Researcher: The target is a methyltransferase, with the sequence: MSNLSLFSPVKNIKIFNDDCIMVMKNLRKQSKFVNHIITDPPYVISQENNFHTLNNPRKGLDFGDWDWNFDLTAWLDLAYPLLNKDGSMIIFCSYRFISHITQKIESLGGVVKDVMIWQKANPMPRNINRRYVQDMEFMIWAVKSKNSKWVFNKPNNKPYQRGFFQTPTLLGKERTLHPTQKPIALMQEVIQIHSNEHDTIFDPFMGTGSTGVACLNLNRQFIGCEKELQWFNIAEQRLM

The starting minibinder is: DDYFSADIKYYPGDSVLKMSKDVLNFDELMDFLRALFSGASSLRNTAVELKDGAIYYYFKVDGNELEAKLTKRRRR

A model of the two together, with the target as the first chain:
Amino acid sequence: MSNLSLFSPVKNIKIFNDDCIMVMKNLRKQSKFVNHIITDPPYVISQENNFHTLNNPRKGLDFGDWDWNFDLTAWLDLAYPLLNKDGSMIIFCSYRFISHITQKIESLGGVVKDVMIWQKANPMPRNINRRYVQDMEFMIWAVKSKNSKWVFNKPNNKPYQRGFFQTPTLLGKERTLHPTQKPIALMQEVIQIHSNEHDTIFDPFMGTGSTGVACLNLNRQFIGCEKELQWFNIAEQRLM
Amino acid sequence: DDYFSADIKYYPGDSVLKMSKDVLNFDELMDFLRALFSGASSLRNTAVELKDGAIYYYFKVDGNELEAKLTKRRRR
Repeated sequence: MSNLSLFSPVKNIKIFNDDCIMVMKNLRKQSKFVNHIITDPPYVISQENNFHTLNNPRKGLDFGDWDWNFDLTAWLDLAYPLLNKDGSMIIFCSYRFISHITQKIESLGGVVKDVMIWQKANPMPRNINRRYVQDMEFMIWAVKSKNSKWVFNKPNNKPYQRGFFQTPTLLGKERTLHPTQKPIALMQEVIQIHSNEHDTIFDPFMGTGSTGVACLNLNRQFIGCEKELQWFNIAEQRLM
Repeated sequence: DDYFSADIKYYPGDSVLKMSKDVLNFDELMDFLRALFSGASSLRNTAVELKDGAIYYYFKVDGNELEAKLTKRRRR
């Protein structure tokens, strides 16, 4: 694989320091579609407000019904229409969010194909005598519709591809200060399987841009959003 | 020594103002823009794009759009 230069005419990378909602609305106004959406949305609600108490958590809980997934999955209302007819969505989450995200995708007309597992090489063991080590994250794979002819590039060096990924320790110059940075190696495996060269991959919650770096390395086009300036600046340095 | 030719378009209202500036890097571009817009309340980098072999920096200056297209040059 040749290294991409700053002046490669086959690569288009665009990153926004903005709320992904605004970016997606503008993309929709431009009638723009993306081939795939690969992203790790922040499901961080303040530690005072756990996942099921998002947005008016005391009022919602006190009066019974509240719809946390409307707030946490509202970005999907804008992202799903941007996805091409044969496109895939790959959404990272903890196990706690699988049901809400899959139900939202299905309500929009998408089809959930699988939930894959990423096992971290270096978990943070806590409460080791009373609980399992928390060393797994999940990836929800969905396609646009039942009629989608999705991309699936089984690696040639394997007889089959399991929905289970392990990656080396995130070390050295790859590591940034972002608390939930994903390894480039993991993103490259996922992107290689679920996309073709020159496909446009959209990450509405790009963080420090590991998805974008993987796109650069694999000759995919990339569009990314990061609201926080400090993470946007790191992503720019890694991508430009 | 390598540098960038920065082709700048600034859109105050319905007008466009164009200028060029040779810069070594993004920091020099920012120094130039801060000096040029020293009277502005806000100068914010809103997007960055790599296309057609150039880097495009997009800014808002008190709500007005500015684009800086940086094309790498060799020096000497």

Modeller: All structures here are modelled, so every effect on binding is a prediction, not a measurement.

Researcher: Does changing the binder's threonine 46 to glutamine, glutamate 49 to glutamine and tyrosine 57 to histidine disrupt association with the target?

Modeller: Yes, predicted association is severely disrupted, so the starting design remains our reference. There, binder Thr46 makes a backbone hydrogen bond with target Asn17, Glu49 forms a salt bridge with target Lys14, and Tyr57 grazes target Glu236. The variant has no reliable bound structure. Losing the charge opposite Lys14 may contribute, but the substitutions aren't separated.

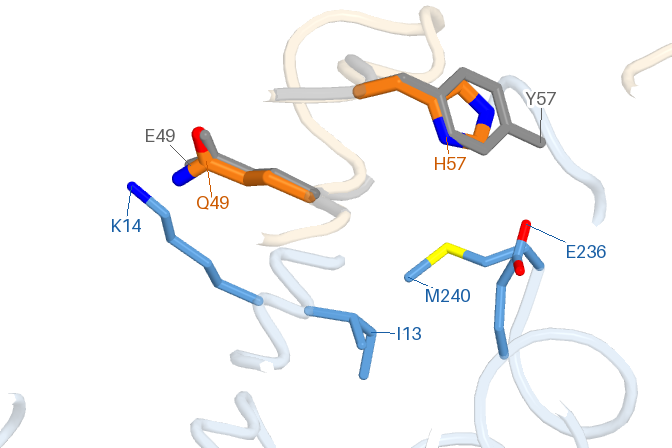
Glutamate 49 to glutamine and tyrosine 57 to histidine are overlaid on the reference pose, with old side chains gray, new ones orange, and target Ile13, Lys14, Glu236 and Met240 blue. Dashes in these pictures mark polar contacts in a single prediction; the text goes by what most predictions agree on, which may be fewer bonds.

Researcher: Is combining arginine 44 to lysine, glutamate 49 to arginine, leucine 50 to isoleucine and alanine 54 to isoleucine harmful or helpful?

Modeller: Very harmful, by prediction. In the reference, binder Arg44 and Leu50 hydrogen-bond to the backbones of target Asn17 and Ile13, while Ala54 makes no lasting contact. The variant can't be placed confidently. Arg49 would face the positively charged target Lys14, so repulsion is plausible.

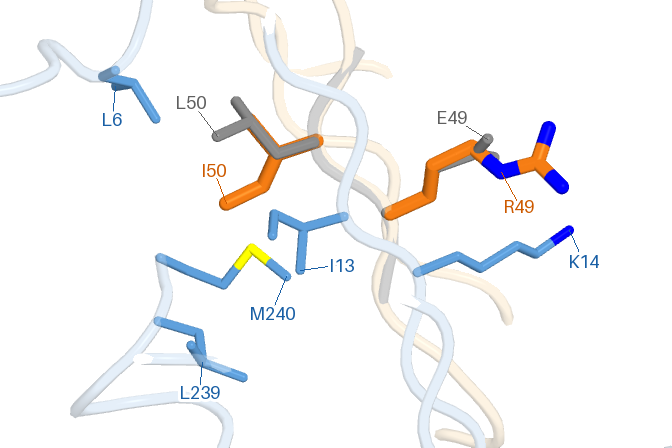
Leucine 50 to isoleucine and glutamate 49 to arginine are overlaid on the reference pose near target Ile13, Lys14 and Met240.

Researcher: Does glutamate 49 to aspartate alone reduce affinity?

Modeller: Yes, it sharply reduces predicted affinity, leaving no dependable pose. Aspartate keeps the charge but is one carbon shorter. Binder Glu49 both lies against target Lys14 and pairs with its charge, so reach probably matters.

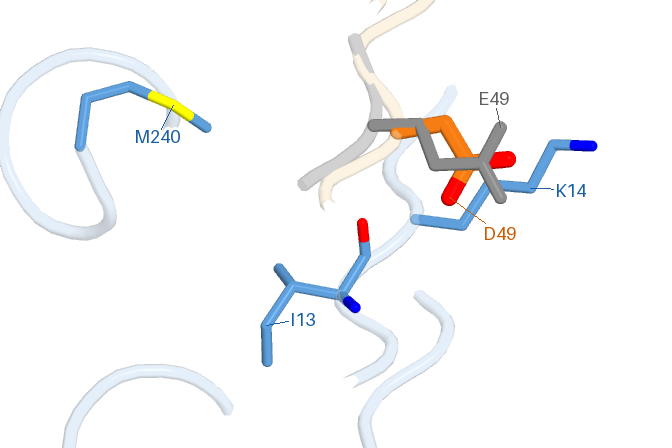
Glutamate 49 to aspartate is shown with target Ile13, Lys14 and Met240.

Researcher: Does the variant with glutamate 49 to glutamine, aspartate 52 to histidine and isoleucine 55 to phenylalanine weaken or strengthen association?

Modeller: It greatly weakens modelled association, and its placement is uncertain. In the reference, binder loop residue Asp52 only brushes target Asn12, and Ile55 has no stable contact. Glutamine has glutamate's length without its charge, making the salt bridge a suspect again.

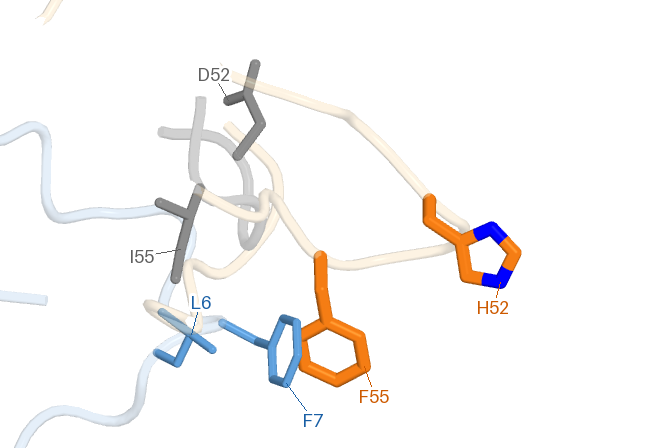
Aspartate 52 to histidine and isoleucine 55 to phenylalanine are overlaid on the reference pose with target Leu6 and Phe7.

Researcher: Do glutamate 49 to alanine, alanine 54 to leucine and threonine 71 to serine disrupt association?

Modeller: Yes, predicted association suffers, though less drastically. Binder Ala49 still touches target Lys14 but cannot form the salt bridge, the likeliest cost. Binder positions 54 and 71 make no consistent contact before or after.

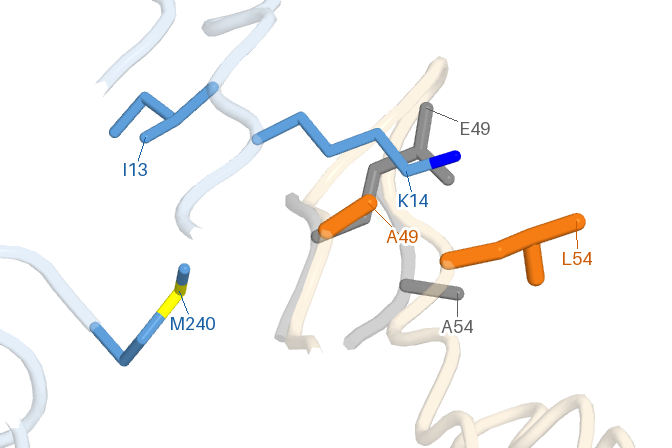
Glutamate 49 to alanine and alanine 54 to leucine appear with target Ile13, Lys14 and Met240.

Researcher: Is leucine 50 to isoleucine by itself harmful or helpful?

Modeller: Neither, apparently: predicted binding is about the same, so the reference keeps leucine. Binder Ile50 retains the backbone hydrogen bond with target Ile13 and rests against target Met240, as suits another hydrophobic residue of the same size.

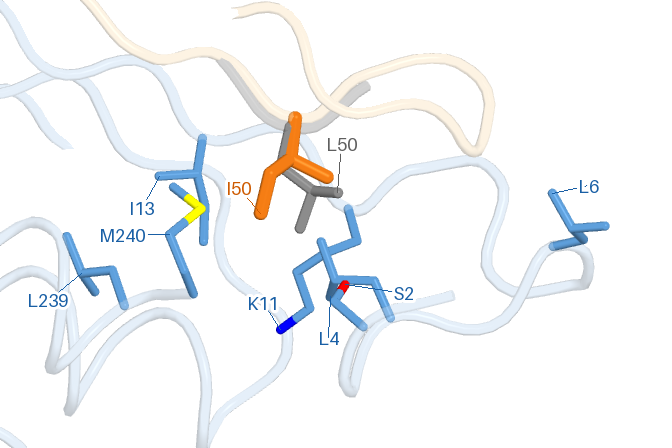
Leucine 50 to isoleucine is shown with target residues including Lys11, Ile13 and Met240.

Researcher: Does asparagine 45 to glutamine reduce affinity?

Modeller: No, it raises predicted affinity, and this variant becomes the reference. Binder Asn45 only skimmed target Asn17, Phe232 and Glu236. Gln45 settles against Phe232 on a target helix, and binder Val48 gains contact with target Ile15. The extra carbon probably lets the side chain reach the aromatic ring.

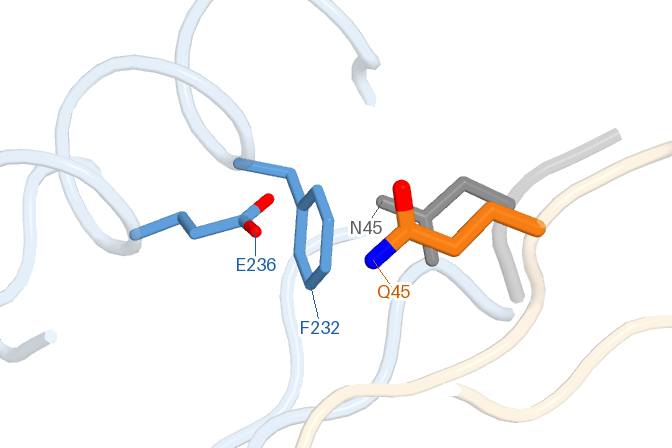
Asparagine 45 to glutamine appears with target Phe232 and Glu236.

Researcher: Does the variant with glutamate 49 to lysine, leucine 50 to proline and tyrosine 58 to phenylalanine weaken or strengthen association?

Modeller: It weakens predicted association greatly, and no convincing complex emerges. Binder Glu49 and Tyr58 both lay against target Lys14, which Lys49 could repel. Proline lacks the amide hydrogen used in strand pairing, so it could break binder Leu50's backbone link to target Ile13. The individual effects are unresolved.

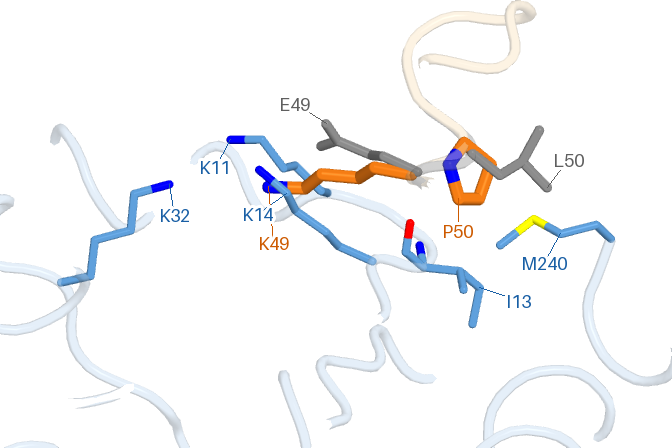
Leucine 50 to proline and glutamate 49 to lysine are overlaid on the reference pose near target Ile13, Lys14 and Met240.

Researcher: Do serine 5 to lysine, phenylalanine 26 to lysine and arginine 34 to lysine disrupt association?

Modeller: No, association is predicted to improve, and all three enter the reference. On the binder's helix, Phe26 had no lasting target contact, whereas Lys26 forms a salt bridge with target Glu236. Binder positions 5 and 34 stay out of the interface. The new charge pair is the likely explanation, though it isn't tested alone.

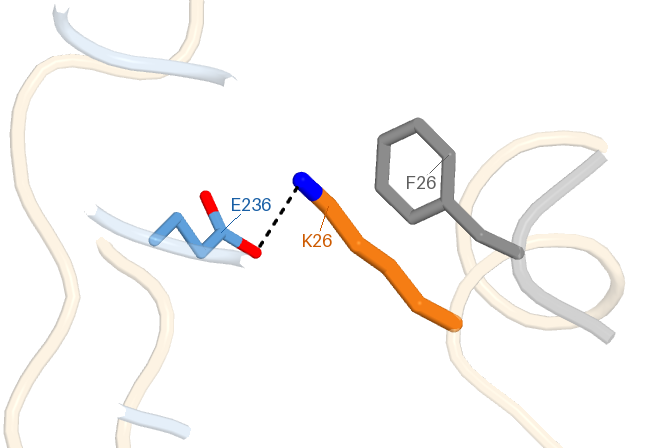
Phenylalanine 26 to lysine is shown with target Glu236.

Researcher: Is combining glutamine 45 to arginine, threonine 46 to aspartate and tyrosine 57 to valine harmful or helpful?

Modeller: Very harmful, the prediction suggests. In the current reference, binder Gln45 lies against target Phe232 and hydrogen-bonds to target Glu236. Arg45 instead makes a hydrogen bond to target Asn233 and a salt bridge with Glu236. Binder Asp46 keeps the backbone bond, Val57 loses tyrosine's faint contact, and Val48 trades target Ile15 for Phe232. An added salt bridge evidently guarantees nothing, perhaps because the packing shifts.

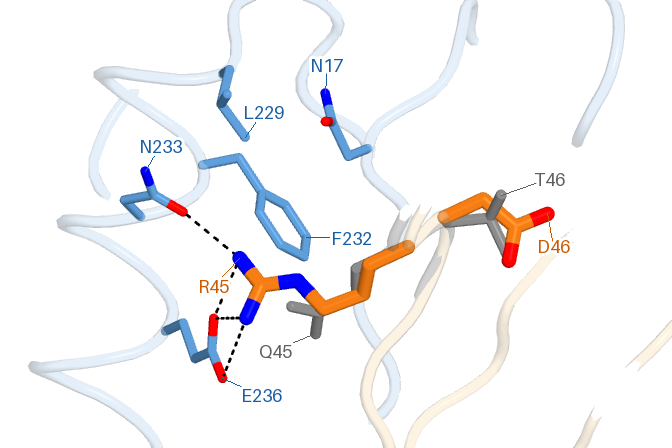
Glutamine 45 to arginine and threonine 46 to aspartate appear with target Asn17, Phe232, Asn233 and Glu236.

Researcher: Do arginine 44 to asparagine, glutamine 45 to methionine and tyrosine 57 to phenylalanine reduce affinity?

Modeller: Yes, computed affinity falls steeply. Binder Asn44 loses arginine's hydrogen bond to target Asn17. Met45 still meets target Phe232 but lacks the hydrogen bond to target Glu236, which binder Phe57 grazes as tyrosine did. Binder Val48 again loses target Ile15. These losses may add up.

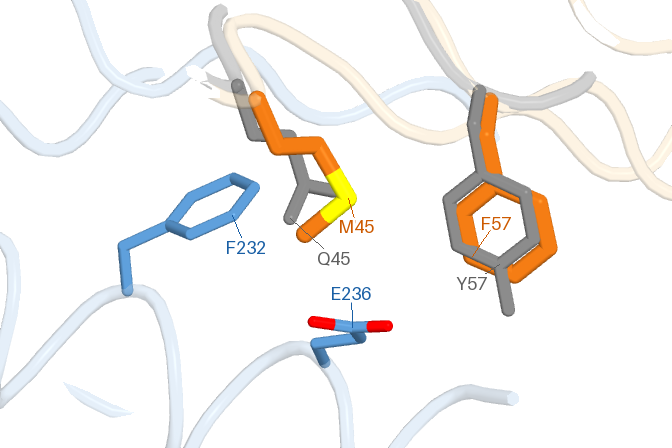
Glutamine 45 to methionine and tyrosine 57 to phenylalanine appear with target Phe232 and Glu236.

Researcher: Does the methionine 30 to valine variant weaken or strengthen association?

Modeller: It does neither appreciably in the model, so methionine stays. Neither side chain at this binder helix position steadily touches the target.

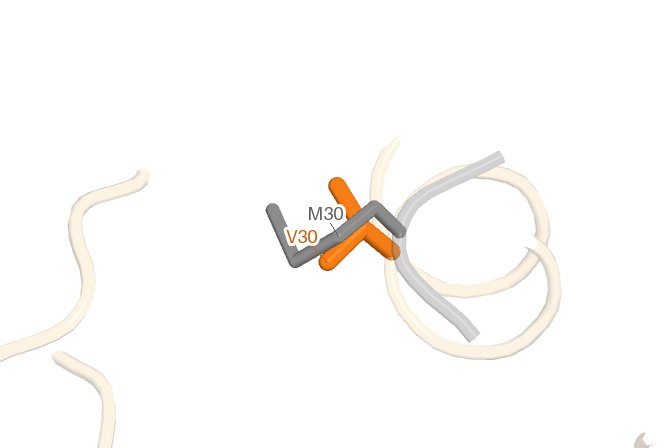
Methionine 30 to valine is shown, with no target residue close enough to draw.

Researcher: Do leucine 17 to isoleucine, lysine 26 to leucine, lysine 34 to arginine and glutamine 45 to leucine disrupt association?

Modeller: Yes, modelled association is weaker. Binder Leu26 and Leu45 give up the salt bridge and hydrogen bond to target Glu236, although Leu45 still meets target Phe232. Binder Tyr58 also leaves target Lys14, while binder positions 17 and 34 remain uninvolved. New contacts from binder Val48, Ile55 and Tyr57 to target Phe232, Met240 and Glu236, respectively, don't compensate. That carboxylate probably prefers its earlier polar partners to leucines.

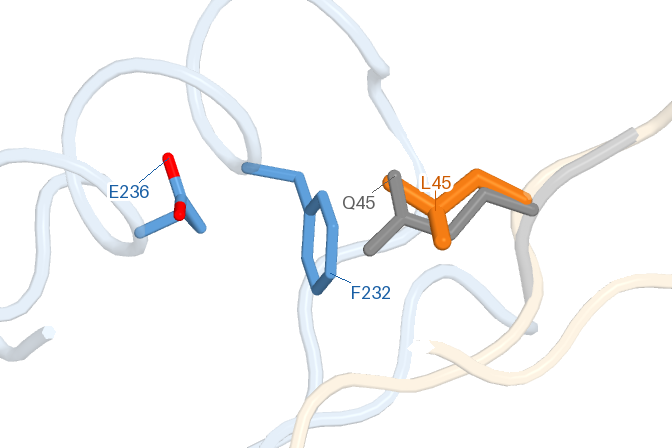
Glutamine 45 to leucine is shown with target Phe232 and Glu236.

Researcher: Is combining aspartate 31 to serine, serine 41 to lysine, leucine 43 to phenylalanine and leucine 70 to asparagine harmful or helpful?

Modeller: Helpful, by prediction, and all four join the reference. None of these binder positions consistently touches the target before or after, so the contacts don't explain the gain.

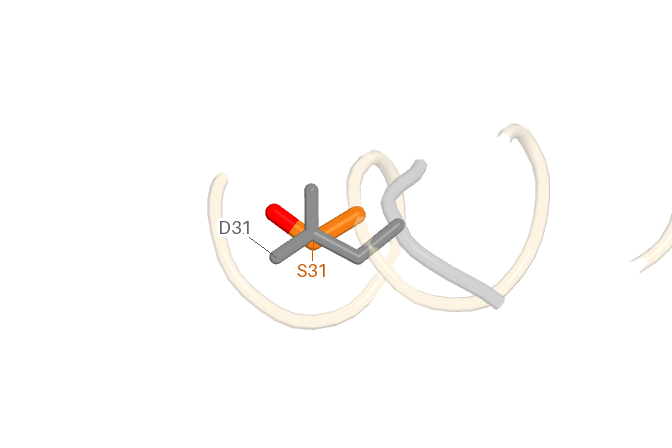
Aspartate 31 to serine is shown, with no target residue near enough to include.

Researcher: In this reference, does glutamate 49 to aspartate reduce affinity?

Modeller: Yes, expected affinity drops sharply again. This time binder Asp49 keeps both the packing and the salt bridge with target Lys14, but binder Tyr58 loses its contact with that lysine. Glutamate's length may hold Lys14 where the tyrosine can also reach it.

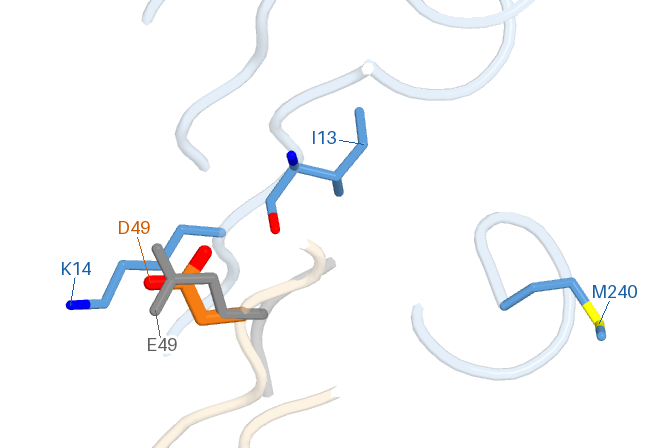
Glutamate 49 to aspartate appears with target Ile13, Lys14 and Met240.

Researcher: Does the leucine 50 to phenylalanine variant weaken or strengthen association?

Modeller: Neither, as predicted association is about level, and leucine stays. Binder Phe50 preserves the contacts with target Ile13 and Met240 and adds one with target Lys11. There seems to be room for a ring, but little reward.

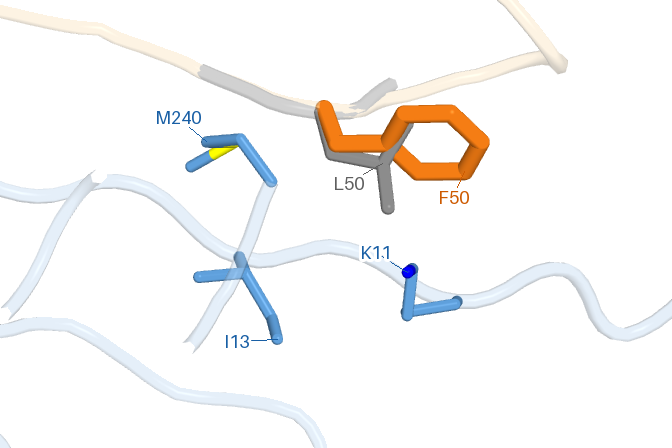
Leucine 50 to phenylalanine is shown with target Lys11, Ile13 and Met240.

Researcher: Do valine 48 to tyrosine, glutamate 49 to glutamine, leucine 50 to tryptophan and lysine 51 to leucine disrupt association?

Modeller: Yes, predicted association declines. Binder Tyr48 keeps valine's contacts, and Trp50 keeps its backbone bond while exchanging target Met240 for Lys11 and Leu216. Binder Leu51 meets target Asn12 more fully than lysine did, and Asp52 gains hydrogen bonding to target Lys11's backbone. Binder Gln49 hydrogen-bonds to target Asn12 and still touches Lys14, but without the salt bridge. That loss may outweigh the additions, although the bulky rings could also contribute.

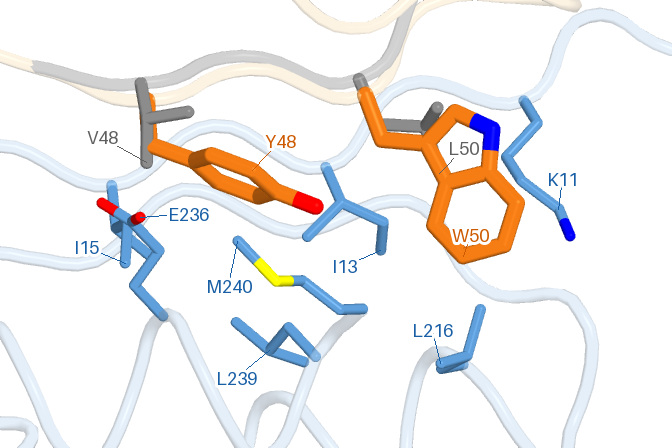
Valine 48 to tyrosine and leucine 50 to tryptophan appear with target residues including Lys11, Ile15, Leu216 and Met240.

Researcher: Which design is best overall?

Modeller: The current reference, which is predicted to bind far better than the start. It carries Lys5, Lys26, Ser31, Lys34, Lys41, Phe43, Gln45 and Asn70.

Its sequence is: DDYFKADIKYYPGDSVLKMSKDVLNKDELMSFLKALFSGAKSFRQTAVELKDGAIYYYFKVDGNELEAKNTKRRRR

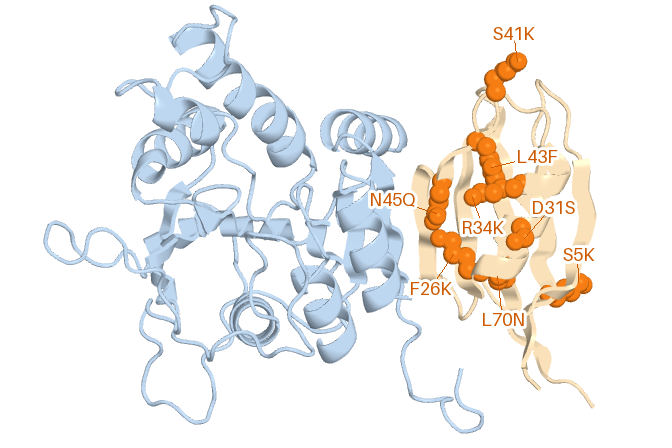
The final complex shows the target in pale blue and the binder in pale orange, with side chains that differ from the start as orange spheres.

Researcher: What does this target want from a binder?

Modeller: The predictions favor a binder strand whose Thr46, Val48 and Leu50 pair through the backbone with target Asn17, Ile15 and Ile13. Hydrophobic packing accompanies this, with binder Ala47 against target Phe16, and Val48 against target Ile15, Glu236 and Met240. Binder position 50 accepts leucine, isoleucine or phenylalanine about equally.

They also favor specific partners for the target's charges. Target Lys14 is best served by glutamate at binder position 49, apparently for both charge and length, with Tyr58 alongside. Target Glu236 suits lysine at binder position 26 and glutamine at 45, which also reaches target Phe232.

They argue against replacing binder Glu49, even with aspartate. Less certainly, because these came in combinations, they discourage proline at binder position 50, leucine at 26, and arginine, methionine or leucine at 45.